# A helical minibinder for a sigma factor domain

The starting design is an 82-residue minibinder with two helices. Helix 1 makes most of the contacts, lying across a largely nonpolar surface, while helix 2 and the tail cover a smaller area beside it. Its target is an RNA polymerase sigma factor 70 region 4 type 2 domain-containing protein. Nothing here is measured: all structures and effects on binding are a model's predictions.

Starting design: SPLSERFGPRRLAGLRELRAIEDMLKAVEKILAQAIRNFKKVDRNLQRAIAAGPSGQLRRDARAVKAAIRAIKRYRQQMLAA

Target: MDKPPSPFEQLADLAAGDATLDQAVALTAALAAIPDLQKWLREQRQRVVRTVHERDGISYTDMAPTLGVKPERVSGIARGHSRTPRKKSSDQ

Folding the sequences together gives this model.
């Protein structure tokens, strides 16, 4: 598992701090990293779901309790949740 | 049922890796939820200060905090949809 992008640890510390204006300013600056962090984490989850399914032969149904979701959601995670795929889009 | 009874050590390692990634996603969600709670407290304090004595700076600060809350809510929605 690759190391998460910075500033994951900084976000945890900032969010646990006192609710002051200075804290809100620091959190707002750190929020710029959230889209990249979310994208990275979703990509890692997709990769691991595919690997566990293909390499280890674990079905989506058997993965579902580990993820705390329904099996259909696991299948969606494996696909990457494309919002607007076209028929000519390459499937991964 | 206990997964150790159904899978050998190699398959259990795969599920543990999956669990670790899911735990990190859940941790990010909890961080965003805490940030929203903290920003709402800051907004309430700013609104009290504005009520006691309006100023342009206090109003700008309150708008910035509200914008941050909206951005965090949008990030949380994107995580739940993924």
């Amino acid at each position: 598992m690759d190391k998460p992008p910075s500033p994951f640890e900084q976000l945890a510390d900032l969010a646990a701090g006192d609710a002051t204006l200075d804290q809100a300013v620091a959190l707002t600056a750190a929020l710029a990293a959230i889209p990249d962090l979310q994208k990275w984490l979703r990509e890692q989850r997709q990769r691991v779901v595919r690997t566990v399914h293909e390499r280890d032969g674990i079905s989506y149904t058997d993965m579902a309790p580990t993820l705390g979701v329904k099996p259909e959601r696991v299948s969606g995670i494996a696909r990457g949740h494309s919002r607007t795929p076209r028929k000519k889009s390459s499937d991964q | 049922s206990p997964l150790s009874e159904r899978f050998g050590p190699r398959r259990l390692a795969g599920l543990r890796e999956l669990r670790a990634i899911e735990d990190m996603l859940k941790a990010v969600e909890k961080i965003l939820a805490q940030a929203i709670r903290n920003f709402k407290k800051v907004d309430r304090n700013l609104q009290r200060a504005i009520a006691a004595g309006p100023s342009g700076q206090l109003r700008r600060d309150a708008r910035a905090v509200k914008a941050a809350i909206r951005a965090i809510k949008r990030y949380r929605q994107q995580m739940l949809a993924a």

On helix 1, binder L18 sits among target V48, M63 and L67, and binder I31 meets target F8, L11 and A12. On helix 2, binder Y75 rests against target L31, I34 and P35.

Each design alters the template, meaning the best design so far. Changes always refer to the binder, as do residues not marked as the target's.

## The central helical contacts and the tail

Hypothetically, would I31Y/V65W make this binder worse at binding the target or better?

Prediction: Far worse. In the template, I31 fits against target F8, L11 and A12, and V65 grazes target L21. Two large rings may crowd these sites, but the variant cannot be placed reliably, so its contacts are unknown.

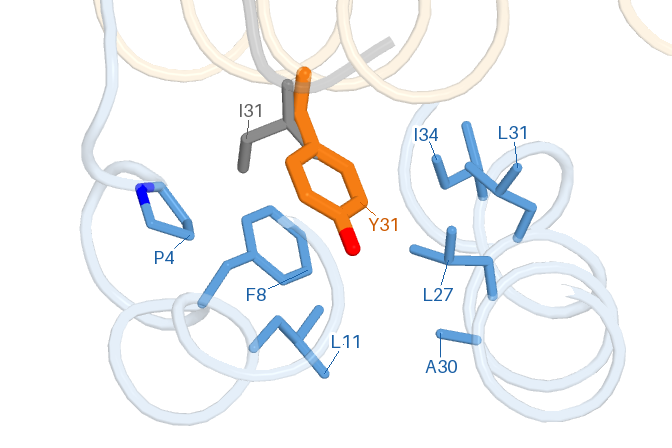
I31Y is shown with the old side chain gray, the new one orange, and target residues including F8, L11 and L27 blue. In every panel, a dashed line is a polar contact in that particular model; some don't hold up in repeat predictions, and the text doesn't count them.

Is complex formation with the target favoured or disfavoured by Q78W/A82Y?

Prediction: Disfavoured. W78, like Q78, only brushes the target. Y82 lies against target R42 and S82 but lacks A82's backbone hydrogen bonds to target R45 and R73, possibly a poor exchange. The starting design remains the template.

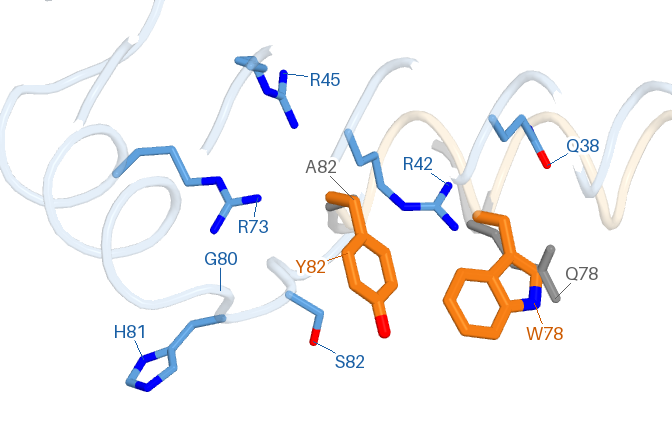
Q78W/A82Y is shown with target Q38, R42, R45 and R73.

In which direction does L25I/N45Q shift affinity for the target?

Prediction: Upward; affinity likely rises. I25 keeps leucine's partners, target L41 and R45, and position 45 still just reaches target A19. E17 switches its salt bridge from target R47 to R55. Isoleucine's branching may fit better, though the contacts offer no clear explanation. This becomes the template.

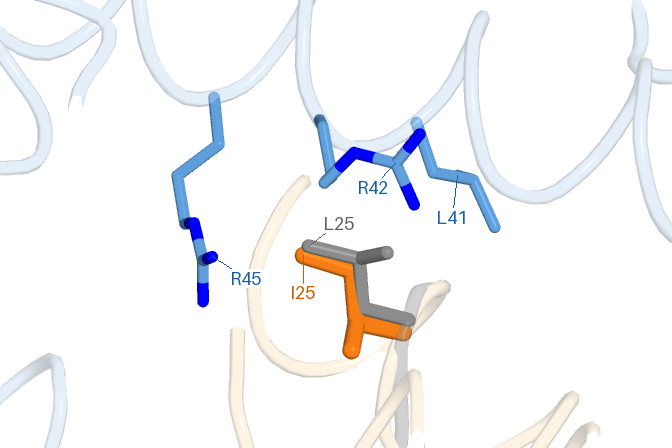
L25I is shown with target L41, R42 and R45.

What verdict would you give A71T/I72A for binding the target?

Prediction: Strongly favourable; modelled binding goes far up. T71 gains a contact with target L31, which the shortened residue 72 still touches. Elsewhere, A35 meets target L27 and N38 hydrogen-bonds to target Q23. Removing bulk may let both helices settle closer, although neither change is tested alone. Both carry forward.

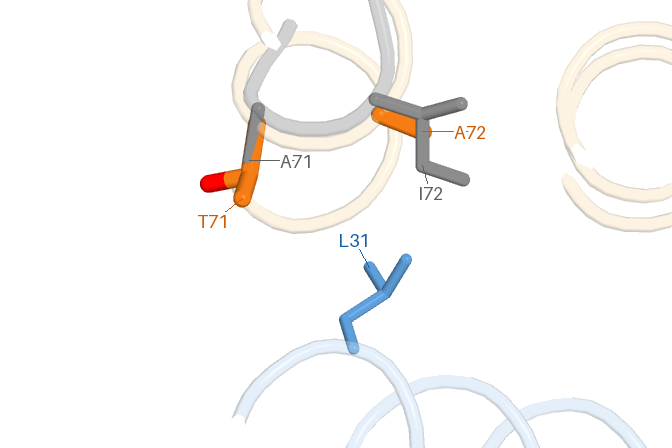
A71T/I72A is shown with target L31.

## The long face of helix 1 and its borders

Gain, loss or no change from R11F/E22F/Q34F?

Prediction: Loss. The rings keep the earlier contacts with target I58, L67 and A15, and F22 adds target R45. Phenylalanine, however, cannot supply Q34's hydrogen bond to the backbone of target A15, and I31 loses target F8. These losses may outweigh the added nonpolar surface.

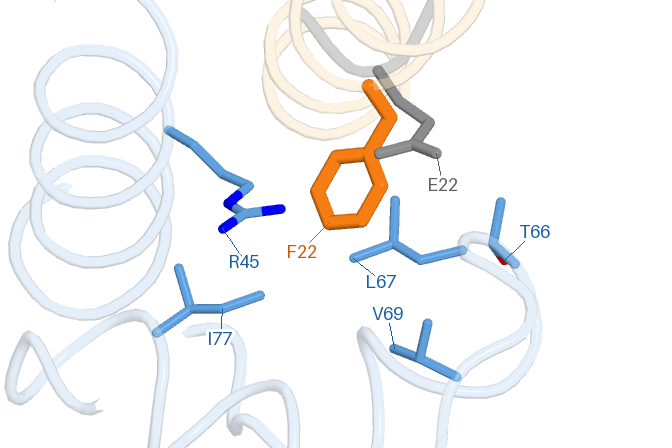
E22F is shown with target R45, T66 and L67.

If we introduce Q34W/V42I, should we expect the binder to improve?

Prediction: No, expect a steep decline. W34 gives up the hydrogen bond to target A15 and spreads onto residues including target P4, L11 and L27. I42 trades target L21 for Q23, and M24 loses target P4 and F8. The bulk seems to disturb neighbouring packing, so touching more residues need not mean fitting better.

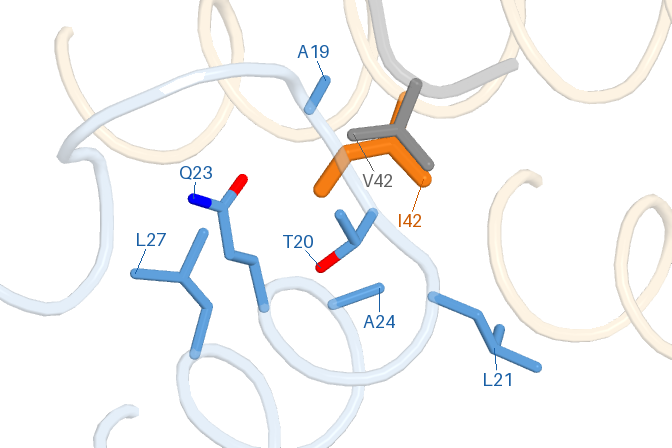
V42I is shown with target A19, T20, L21, Q23 and A24.

Would R10K/F39L, hypothetically, make binding worse or better?

Prediction: Neither better nor worse. K10 loses arginine's salt bridge to target D56 but also escapes the like charge of target R55, effects that may cancel. L39 lets go of target L31 while keeping target A24 and L27. The template stands.

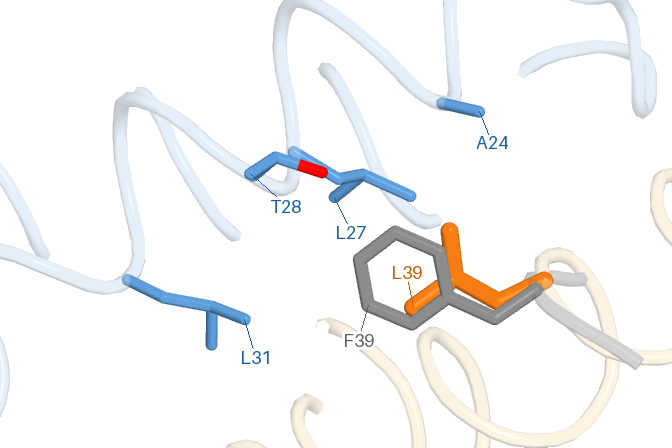
F39L is shown with target A24, L27 and L31.

Does R19Y/M79H favour or disfavour complex formation?

Prediction: Neither; formation is essentially unaffected. Y19 rests on target T66 as arginine does. H79 keeps methionine's contact with target Q38 and adds a hydrogen bond, but Q78 loses its own bond to that residue, suggesting an even trade.

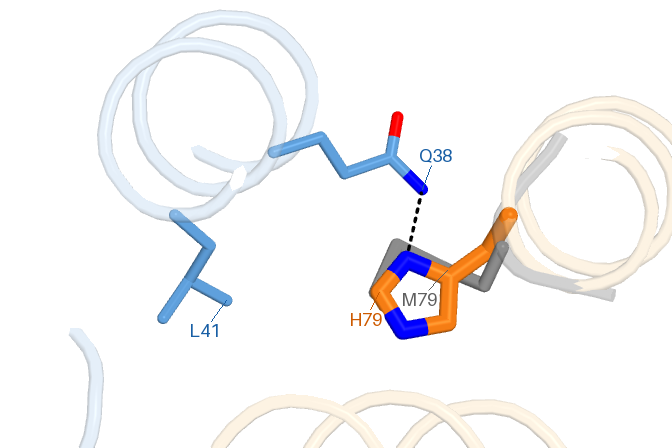
M79H is shown with target Q38 and L41.

Which way does L15H/V28M/Q34V shift affinity?

Prediction: Neither direction; affinity is likely unchanged. H15 stays on target I58 and adds a hydrogen bond to target T66. The longer M28 reaches beyond target F8 and L37 to I34 and L41. These gains may be offset as V34 loses the hydrogen bond to target A15 and R10 its salt bridge to target D56.

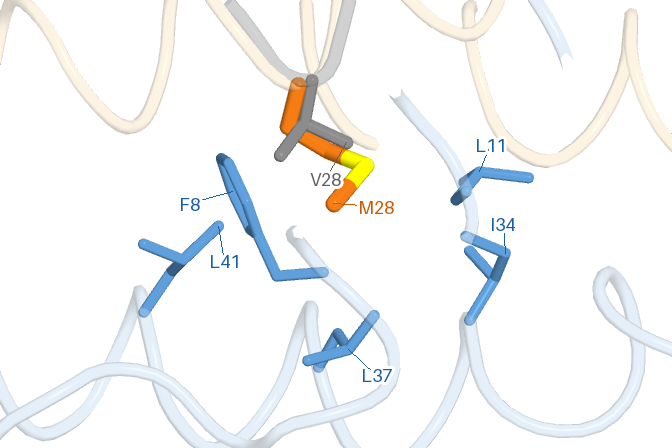
V28M is shown with target F8, I34, L37 and L41.

What is your verdict on R11Y/G14F/E17V for binding?

Prediction: Unfavourable; computed binding goes down. Y11 retains target I58, and F14 covers target V48, T51 and V52, where glycine offers little. V17 loses the salt bridge to target R47, while L18 slips off target M63 and E22 off target L67. The ring at 14 may wedge the helix away.

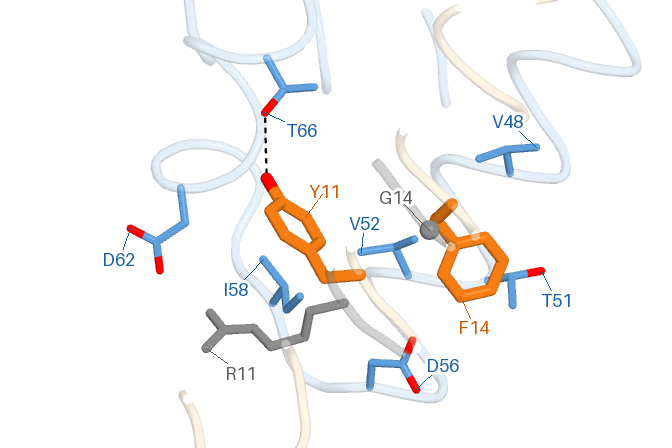
R11Y/G14F is shown with target V48, T51, V52 and I58.

Does I21V/I25V/V42A bring gain, loss or no change?

Prediction: Loss. All three side chains shrink. V21 exchanges target M1 for V48, and V25 keeps target L41 but not R45. A42 only skims target T20 and A24, where valine sits firmly among target A19, T20, L21 and A24. The interface is probably underfilled.

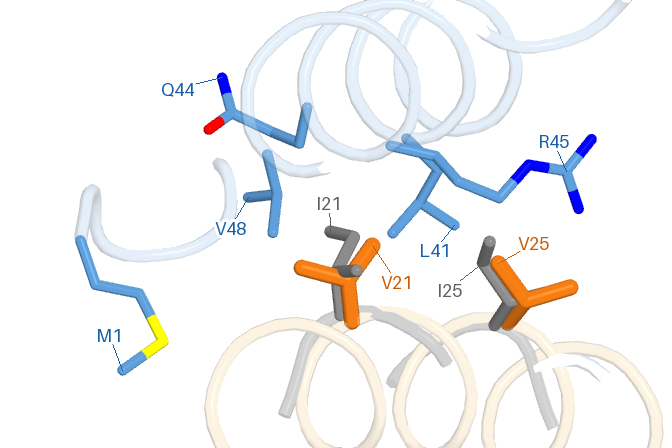
I21V/I25V is shown with target L41, Q44, R45 and V48.

## Helix 2, the tail and the neighbouring helix 1 sites

Should we expect A72G/M79L to improve the binder?

Prediction: No, expect no meaningful change. Contact thins between position 72 and target L31, and between position 79 and target Q38. Close packing by these two side chains appears dispensable.

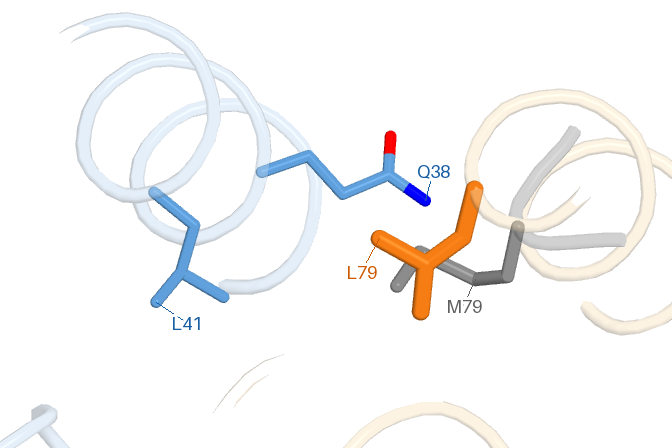
M79L is shown with target Q38 and L41.

Hypothetically, is binding worse or better with K41M/Q78E?

Prediction: Neither. M41 lies against target A19 as lysine does, suggesting that the charge is unnecessary there. E78 can accept a hydrogen bond just as glutamine can, and it preserves the one to target Q38.

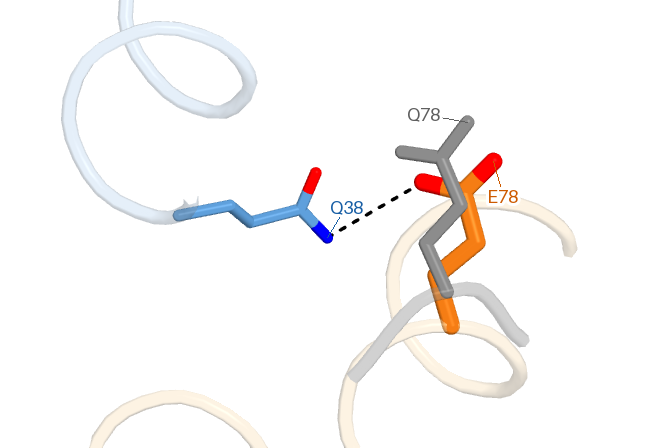
Q78E is shown with target Q38.

Is complex formation favoured or disfavoured by E22A/A81N/A82M?

Prediction: Favoured. A22 keeps the contact with target L67, and position 81 remains at the fringe of target R83. Whereas the template's A82 hardly reaches the target, M82 lies along target L41, R42 and R45, with a backbone hydrogen bond to the last. Flexible methionine suits leucine and the carbon stems of arginines, a plausible contribution that is not isolated here. All three changes enter the template.

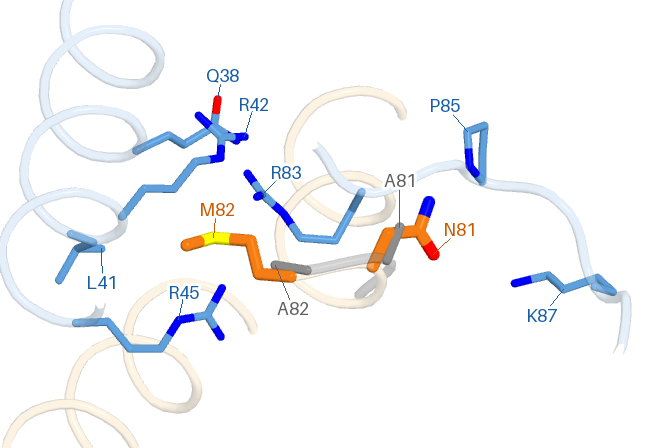
A81N/A82M is shown with target L41, R42, R45 and R83.

What verdict does R11Q/Y75F/M82F earn for binding?

Prediction: Neutral; expected binding is flat. Q11 keeps the hydrogen bond to the backbone of target D56. F75 retains target L31, I34 and P35 but loses a hydrogen bond to target Q38. F82 holds methionine's contacts and adds target Q38 and R73, perhaps compensating. The template stays.

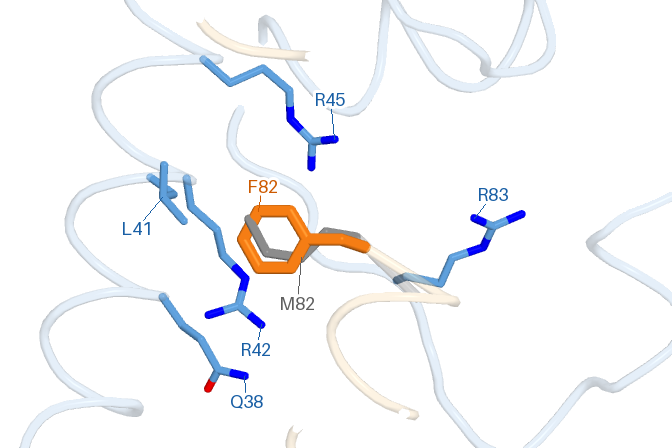
M82F is shown with target Q38, L41, R42 and R45.

Gain, loss or no change from L18F/A72I?

Prediction: Loss. F18 occupies much the same hollow as leucine, swapping target V52 for V49, and I72 still touches target L31. Meanwhile, A22 loses target L67 and L32 loses target I34. Either larger side chain could be propping the binder away.

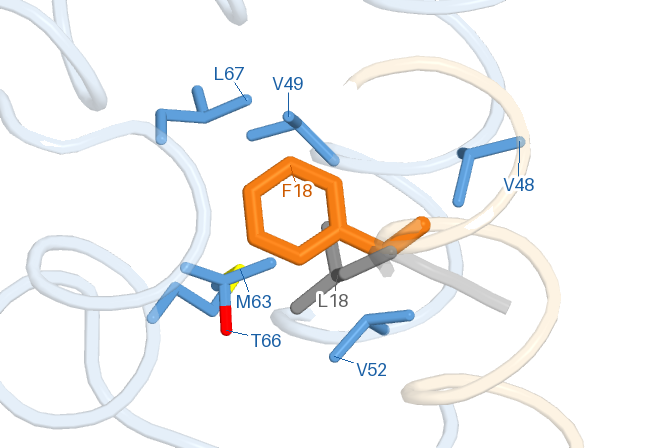
L18F is shown with target V48, V49, V52, M63 and L67.

If we introduce R11Q/Q47E/G53N, should the binder improve?

Prediction: No, expect about the same. Q11 preserves arginine's hydrogen bond to the backbone of target D56 and also rests on target D56 and I58. Positions 47 and 53 make no lasting contact before or after.

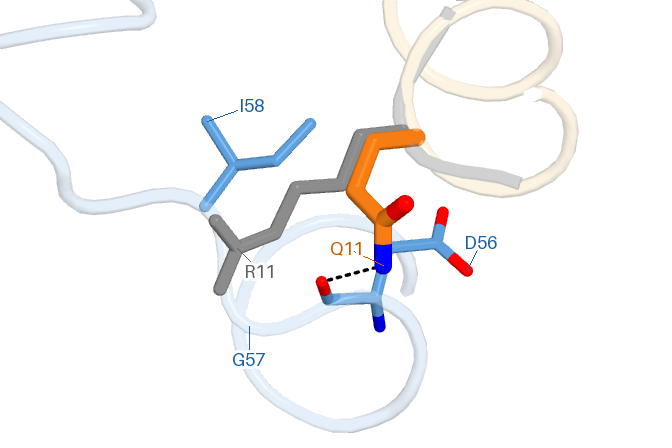
R11Q is shown with target D56, G57 and I58.

## The whole interface

The best design carries E22A/L25I/N45Q/A71T/I72A/A81N/A82M. It is predicted to bind far better than the start, and its interface is modelled with confidence.

Best design: SPLSERFGPRRLAGLRELRAIADMIKAVEKILAQAIRNFKKVDRQLQRAIAAGPSGQLRRDARAVKAAIRTAKRYRQQMLNM

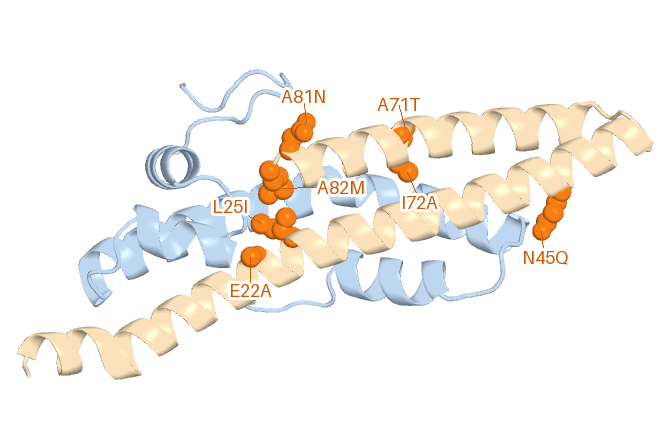
The whole complex is shown with the target pale blue, the binder pale orange, and side chains that differ from the start as orange spheres.

## What this target wants

The predictions favour a stripe of medium-sized nonpolar side chains along helix 1. L18 fills the hollow around target V48, M63 and L67, I21 and I25 lie against target R45, V28 and I31 meet target F8, and V42 covers the target loop at A19 and T20. Beside this stripe, N38 supplies hydrogen bonds to target A15 and Q23.

Around target L31, they favour threonine at 71 paired with a small residue at 72, while either tyrosine or phenylalanine serves at 75. At the tail, methionine or phenylalanine at 82 suits target L41, R42 and R45 in designs that also carry A22 and N81, although tyrosine paired with W78 fares worse. Positions 10, 19, 41 and 79 tolerate the alternatives tried.

Because the changes come in groups, advice on single positions is inference. With that caution, the predictions favour avoiding the combined shortening of 21, 25 and 42, and avoiding new rings on the helix 1 face: every design that adds one at 14, 18, 22, 31 or 34 falls behind its template.